The target is the multi-ubiquitin domain-containing protein from bacteria, and the chain shown may be one domain of it: MAGPNGRASPAGPNLEAEGGPKMTDTPTLTEERKRPPRTYTITVNEDTEVTLTEHKLTGAEIKAATIDAGAPIQPDFVLSKVLPNGKQRIVPDDKQIHVEDGDEFWAVPGDDNS
The binder is a nanobody (VHH) of 122 residues, which starts as: QVQLQESGGGLVQAGGSLRLSCAASGTLDNIIATGWYRQAPGKERELVAGIRGNGGPIYADSVKGRFTISRDNAKNTVYLQMNSLKPEDTAVYYCAVAKRDPDDPDELTLYWGQGTQVTVSS

The two are predicted to dock like this:
């Protein structure tokens, strides 16, 4: 029995550039409307690259996608986003954030009673 | 404001044991995560073991059954007992803590020790 997918983000595709259409005897260039979905690549714990197809995800969804990508983390880990000032912002399980290519996260084992 | 000092690394033959220690000092309030990580040459740093408040300790699959993490709160020290060591365990081992900012509860800082080398010969 196969689960249908381990996707981190269901997609609404964003615009993604591809090579221009070729003008031949074809009057309609519908191939331009079949672009691949926009993806976002993030890094978790330095060792796991995660490809996401959504721009907005909750902390729980980011961790689930990271687990699907093979990282040895658990859903109860504390997720944080690395900020430009070297500090990190905690990403709660139930709060959506925007992700961008190159965003860096840490997921660390929680020491508190949750 | 947290200083972490690892110790206990060294050279050991495959099948041997080592016990790593991580002594913490400085301002130790608001620590919300503690774990051991390792980095082998040419590889990225990876989680080896972590302390959890619920569900017991967590271990990477590659070390389950061989490594044990523990804590002595009176000494502010975390240990990693490593048994049945393999050449693949050769790495620099780091302890790390996450400390929540006392003025901004949504912000944290990761603190890392300097690392202790573990070399397992075949």
């Amino acid at each position: 029995m196969a689960g249908p997918n381990g996707r981190a983000s269901p997609a609404g595709p964003n615009l993604e550039a591809e090579g221009g259409p070729k003008m031949t005897d074809t009057p309609t260039l519908t191939e331009e409307r079949k672009r691949p979905p926009r993806t976002y690549t993030i890094t978790v714990n330095e060792d796991t690259e995660v490809t996401l197809t959504e721009h907005k995800l909750t902390g729980a969804e980011i961790k689930a996608a990271t687990i699907d990508a093979g990282a040895p983390i658990q859903p109860d880990f504390v997720l944080s986003k690395v900020l430009p000032n070297g500090k990190q912002r905690i990403v709660p399980d139930d709060k959506q954030i925007h992700v961008e290519d190159g965003d860096e996260f840490w997921a660390v084992p929680g020491d508190d009673n949750s | 404001q947290v200083q972490l000092q690892e110790s206990g690394g060294g050279l050991v033959q495959a099948g041997g044991s080592l016990r790593l220690s991580c002594a913490a000092s400085g301002t130790l309030d608001n620590i919300i995560a503690t774990g051991w990580y390792r980095q082998a040459p040419g590889k990225e740093r990876e989680l080896v073991a972590g302390i959890r408040g619920n569900g017991g300790p967590i271990y990477a699959d590659s070390v389950k059954g061989r490594f044990t993490i523990s804590r002595d709160n009176a000494k502010n020290t975390v240990y990693l007992q490593m048994n049945s060591l393999k050449p693949e365990d050769t790495a620099v081992y780091y302890c790390a803590v996450a400390k929540r900012d006392p003025d901004d509860p949504d912000e944290l800082t990761l603190y890392w020790g300097q690392g202790t080398q573990v070399t397992v010969s075949s």

Both chains are numbered sequentially as shown, not by an antibody scheme. Everything said here about structure or outcome is computed; none of it has been measured.

The site on the target combines strands with neighboring loops. Target strand residues K87, Q88, R89 and I90 run beside the binder's CDR3, with S80, W106 and V108 close by. Loop residues Q74, F77, P109, G110 and D111 face CDR1, CDR2 and part of the framework. Charge is mixed: K87 and R89 are positive, while E46, D47, D76 and D111 are negative. In the starting model, binder D101 and E107 form salt bridges with K87, D104 pairs with R89, R45 with E46, R52 with D76 and R71 with D111. Between these charges, binder L108 rests on S80, Q88 and I90, L110 lies against Q88 and W106, and I58 against Q74, F77 and P109. Backbone hydrogen bonds tie binder D106 to I90 and L108 to Q88.

The first round tests L108->M in CDR3. L108 covers target S80, Q88 and I90, and its backbone bonds to that of Q88. The swap is superior by the score, so M108 enters the parent sequence. M108 keeps every one of those contacts, while binder E107 now pairs with R89 instead of K87. Methionine is as greasy as leucine but more flexible, which may help it fit, though the contacts alone hardly account for the gain.

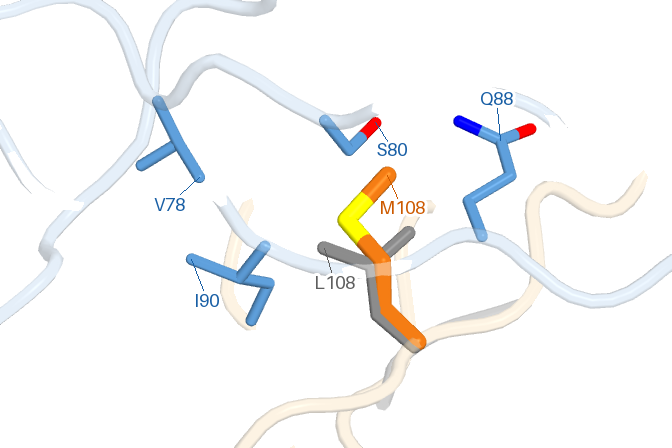
L108->M beside target residues V78, S80, Q88 and I90, with the old side chain in gray, the new one in orange and the target in blue. Each close-up shows one of several predicted models, with close polar atoms joined by dashes; the text follows the consensus of the predictions, so the two can differ.

The next round pairs two swaps, I58->L/L110->V. In CDR2, I58 sits against target Q74 and F77; in CDR3, L110 lies on W106. The pair is far inferior by the score, and the parent sequence stands. L58 keeps both of its neighbors, but V110 loses W106 and only grazes Q88. Valine's smaller side chain may leave the tryptophan poorly covered, although the two swaps are not separated here.

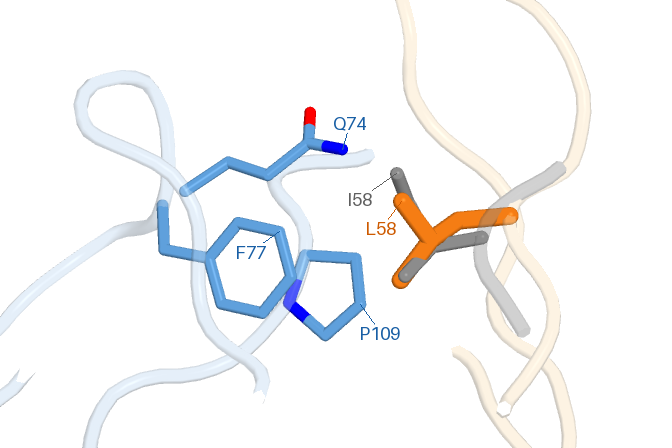
I58->L near target residues Q74, F77 and P109.

R52->S/G53->N changes two adjacent CDR2 residues. R52 forms a salt bridge with target D76 and lies along P109, while G53 makes only slight contact with G110 and D111. This design is predicted to weaken binding, and neither swap is kept. S52 now touches G110 but has no charge to offer D76, and N53 finds no lasting partner. The lost salt bridge is a likely cause, but the share owed to N53 is unknown.

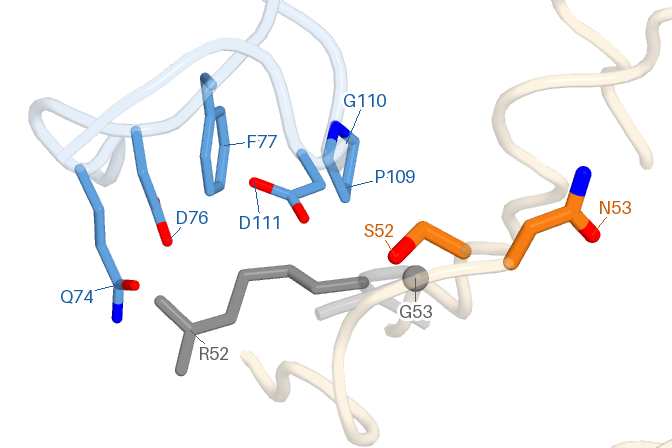
R52->S/G53->N near target residues D76, P109, G110 and D111.

L110->F then puts an aromatic ring where L110 meets target W106. The prediction sees practically no difference, and L110 stays. F110 reaches Q88 and V108 as well as W106, while M108 loses its contact with S80. The broader contact of the larger ring may simply be offset by that loss.

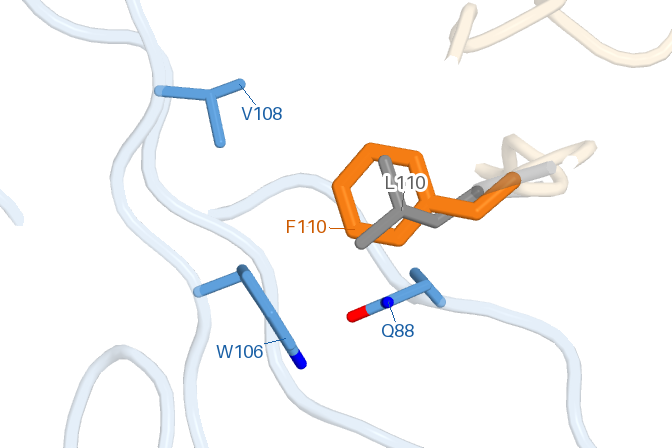
L110->F near target residues Q88, W106 and V108.

A33->V/M108->Y alters CDR1 and CDR3 together. A33 rests on target V108, and M108 covers S80, Q88 and I90. Predicted affinity decreases sharply, so the parent sequence is unchanged. On paper the contacts grow: V33 adds P109, and Y108 adds a hydrogen bond to S80 while keeping the rest. They therefore don't explain the drop, and the round cannot say which swap is responsible.

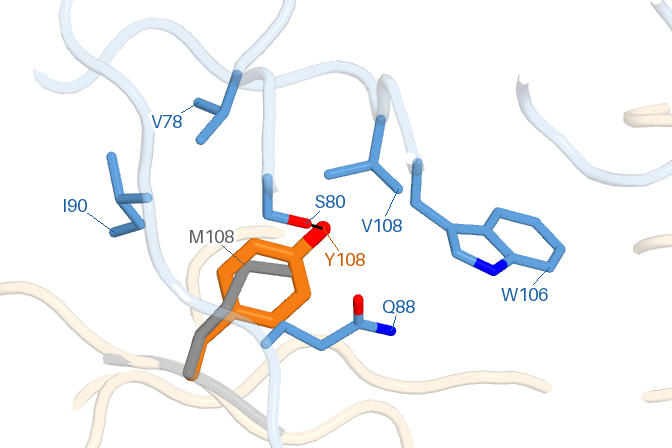
M108->Y near target residues S80, Q88, I90 and W106.

I58->V/M108->N trims one greasy side chain and makes another polar. I58 touches target Q74 and F77, and M108 has its usual place over S80, Q88 and I90. The double swap is predicted to be tolerated, with no real change, and is not adopted. V58 holds F77 and gains P109; N108 gives up S80 and I90 but adds a side-chain hydrogen bond to Q88. That new polar contact may make up for the lost greasy cover.

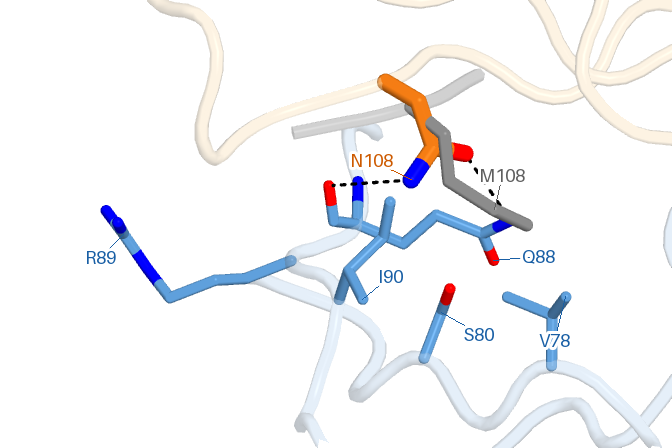
M108->N near target residues S80, Q88, R89 and I90.

R100->L removes a positive charge from CDR3, where R100 forms a salt bridge with target D112. The result is level with the parent sequence, which keeps R100. L100 barely reaches I90, yet elsewhere binder R71 pairs with D111 and the backbone of G53 bonds to that of G110. These gains may balance the lost charge pair.

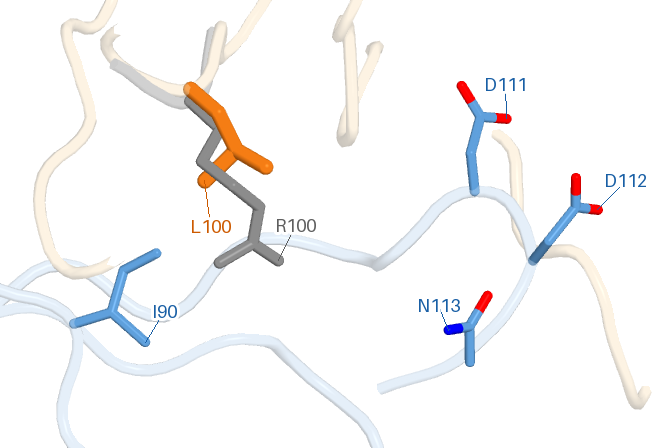
R100->L near target residues I90, D111 and D112.

D106->T replaces an acid in CDR3 with a small, neutral, polar residue. In the current parent sequence, D106 holds target I90 through a backbone hydrogen bond, and its side chain has no listed contact. T106 comes out ahead in the prediction and is carried forward. The backbone bond remains, and the threonine side chain adds a hydrogen bond to R89. That extra polar contact is the likeliest reason for the gain.

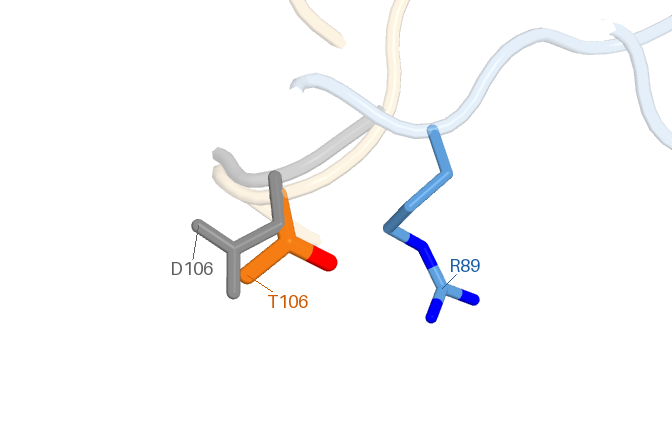
D106->T near target residue R89.

L110->I returns to the spot over target W106, this time with a branched side chain of the same size as leucine. The two designs are predicted to perform about equally, and L110 remains. I110 still covers W106 and also touches Q88. With size and greasiness conserved, a near-even result is unsurprising.

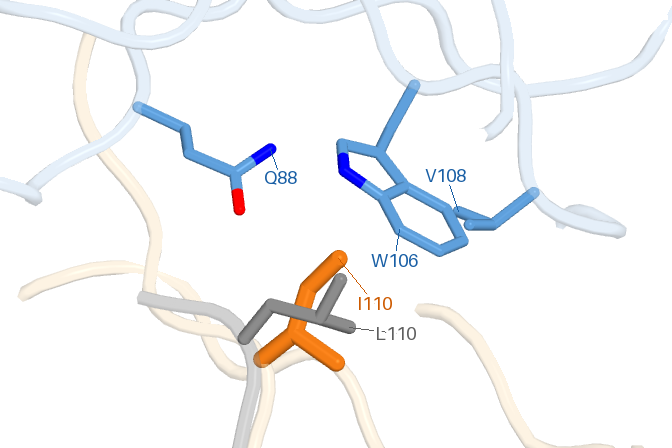
L110->I near target residues Q88, W106 and V108.

A33->Y enlarges a CDR1 residue that rests on target V108. The swap is predicted to be neutral and is left out. Y33 leaves V108 for P109, and binder I32 picks up V78, but I58 loses Q74 and R52 loses F77. The big ring seems to trade contacts more than add them.

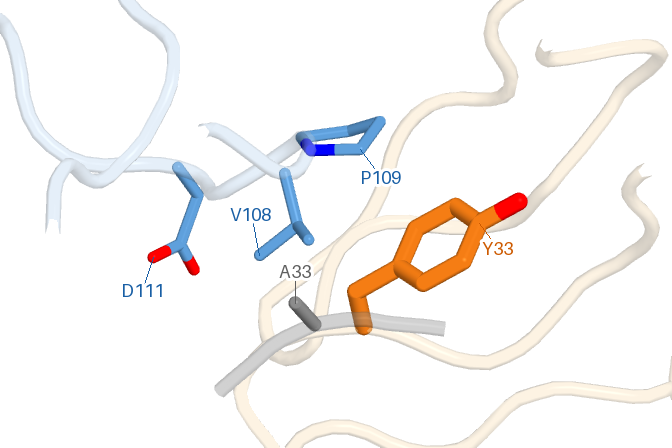
A33->Y near target residues V108, P109 and D111.

M108->H swaps the flexible, greasy side chain over target S80, Q88 and I90 for a polar ring. It comes out behind in the prediction, and M108 stays. H108 forms hydrogen bonds with S80 and Q88 and still touches Q88 and I90, but Y37 loses W106, R52 loses F77 and R100 loses I90. Histidine's polarity may suit the greasy part of this spot less well than methionine does.

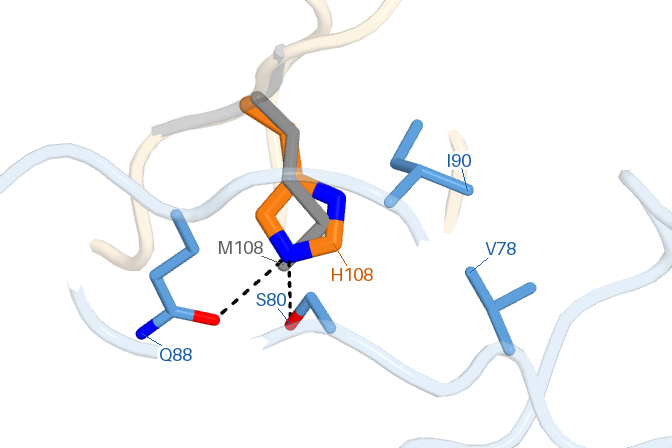
M108->H near target residues S80, Q88 and I90.

A33->F/M108->N joins a CDR1 swap to a CDR3 one. A33 touches target V108, and M108 has its place over S80, Q88 and I90. The pair is predicted to be strongly damaging, and neither swap is retained. The model does not settle on a reliable arrangement for either new residue, so there are no contacts from which to argue a cause, or to blame one swap over the other.

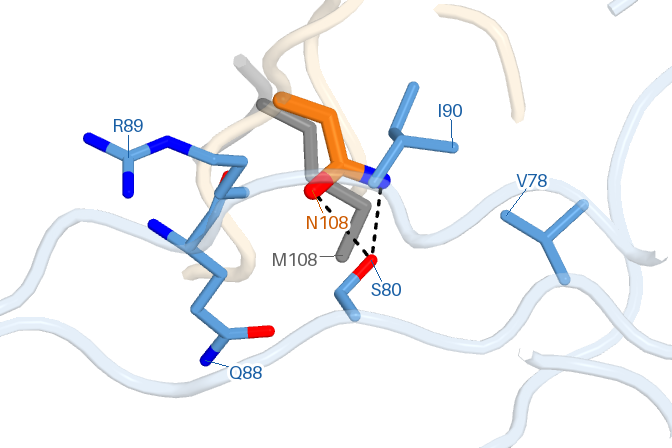
M108->N near target residues S80, Q88, R89 and I90.

A33->F/E107->L combines the same CDR1 swap with the loss of an acid in CDR3. A33 rests on target V108, while E107 both touches R89 and forms a salt bridge with it. Together the swaps are predicted to strengthen binding, and both join the parent sequence. F33 moves to P109, and L107 still lies along R89 without the charge pair. Greasy contact may repay the lost salt bridge, but the round does not show which swap brings the gain.

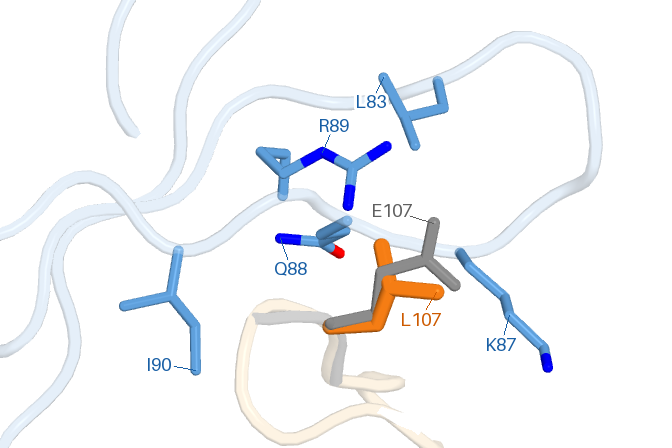
E107->L near target residues K87, Q88, R89 and I90.

G55->R/L110->W adds two large side chains. G55 barely meets target D111, and L110 sits on W106. Predicted affinity falls steeply, and the parent sequence is kept. R55 gains a salt bridge with D76 and a hydrogen bond to the backbone of G110, and W110 spans Q88, W106 and V108. Meanwhile E44 loses D47, L47 loses F77 and D104 loses its salt bridge with R89. The added bulk may disturb these neighbors, though which swap does so is unclear.

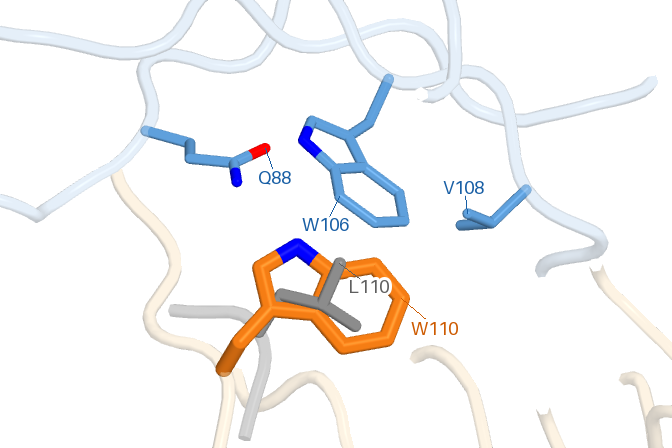
L110->W near target residues Q88, W106 and V108.

L107->V/L110->Y shortens one CDR3 residue and puts a polar aromatic at another. L107 lies along target R89, and L110 covers W106. The double swap is far behind in the prediction and is dropped. V107 shifts from R89 to K87, while Y110 touches Q88, W106 and V108. Losing the greasy cover on R89 may contribute, but the effects of the two swaps cannot be told apart.

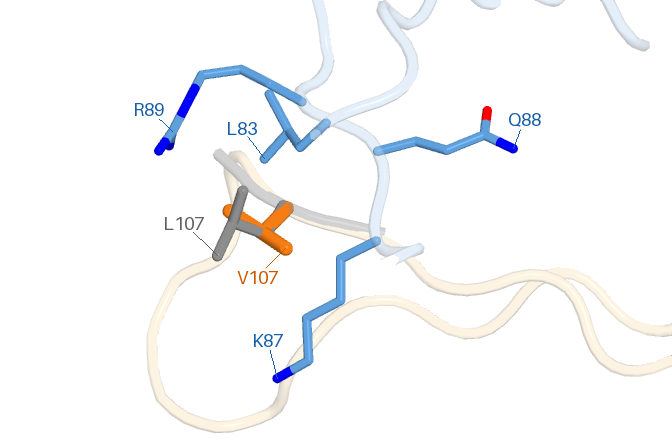
L107->V near target residues K87, Q88 and R89.

N54->D introduces a negative charge in CDR2, where N54 only just reaches target D111. The score hardly moves, and N54 stays. D54 makes the same faint contact. Like charges would be expected to repel, but the contact may be too slight for that to matter.

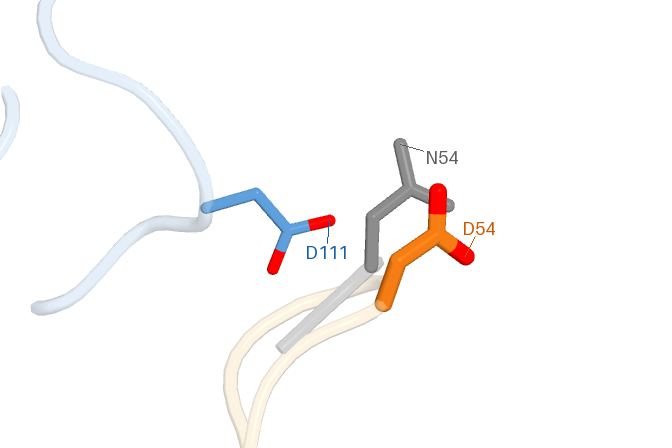
N54->D near target residue D111.

L107->I keeps the size of the side chain that lies along target R89 but changes its branching. The swap is predicted to make no clear difference and is not taken up. I107 touches both K87 and R89, while binder D104 loses its salt bridge with R89. The wider contact may offset that loss.

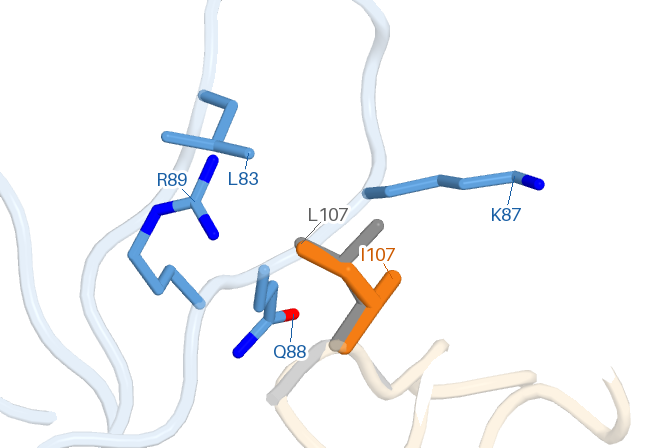
L107->I near target residues K87, Q88 and R89.

The best design overall is therefore the parent sequence that carries A33->F, D106->T, E107->L and L108->M, and it is predicted to be far better than the starting nanobody: QVQLQESGGGLVQAGGSLRLSCAASGTLDNIIFTGWYRQAPGKERELVAGIRGNGGPIYADSVKGRFTISRDNAKNTVYLQMNSLKPEDTAVYYCAVAKRDPDDPTLMTLYWGQGTQVTVSS

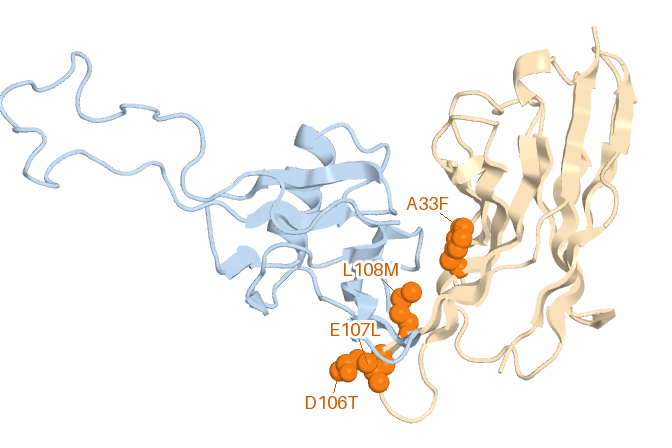
The whole final complex, with the target in pale blue, the binder in pale orange and the side chains that differ from the start as orange spheres.

Taken together, the predictions favor a binder that lays a mostly greasy CDR3 along the target strand from K87 to I90 and keeps a few well-placed charges around it. Position 108 carries much of this. Methionine is the best residue tried there; histidine alone is worse, tyrosine appears only in a poor pair, and asparagine is level in one pair and far behind in another. Position 106 favors a small polar residue that can bond to R89 while its backbone holds I90. At position 107, leucine and isoleucine score alike, so a greasy side chain of that size along R89 seems enough, while valine is seen only in a failed pair.

Position 110 calls for a medium-sized greasy residue against W106. Leucine, isoleucine and phenylalanine are about equal, whereas valine, tryptophan and tyrosine each occur in pairs that do badly, so the doubt about them remains. Position 33 accepts an aromatic near P109: tyrosine alone is neutral, and phenylalanine does well or badly depending on its partner. At position 58, a greasy side chain against F77 is the common thread.

Among the charges, R52 opposite D76 looks worth keeping, since the pair of swaps that removes it does worse, and the final model also retains R45 with E46, D101 with K87 and D104 with R89. A salt bridge is not valuable in itself, however: losing the one from R100 costs nothing clear, and gaining one through R55 does not rescue its design. What the predictions advise against is removing R52's charge, putting histidine at position 108, and counting new contacts as proof of a better fit, because several designs that gain them still fall behind.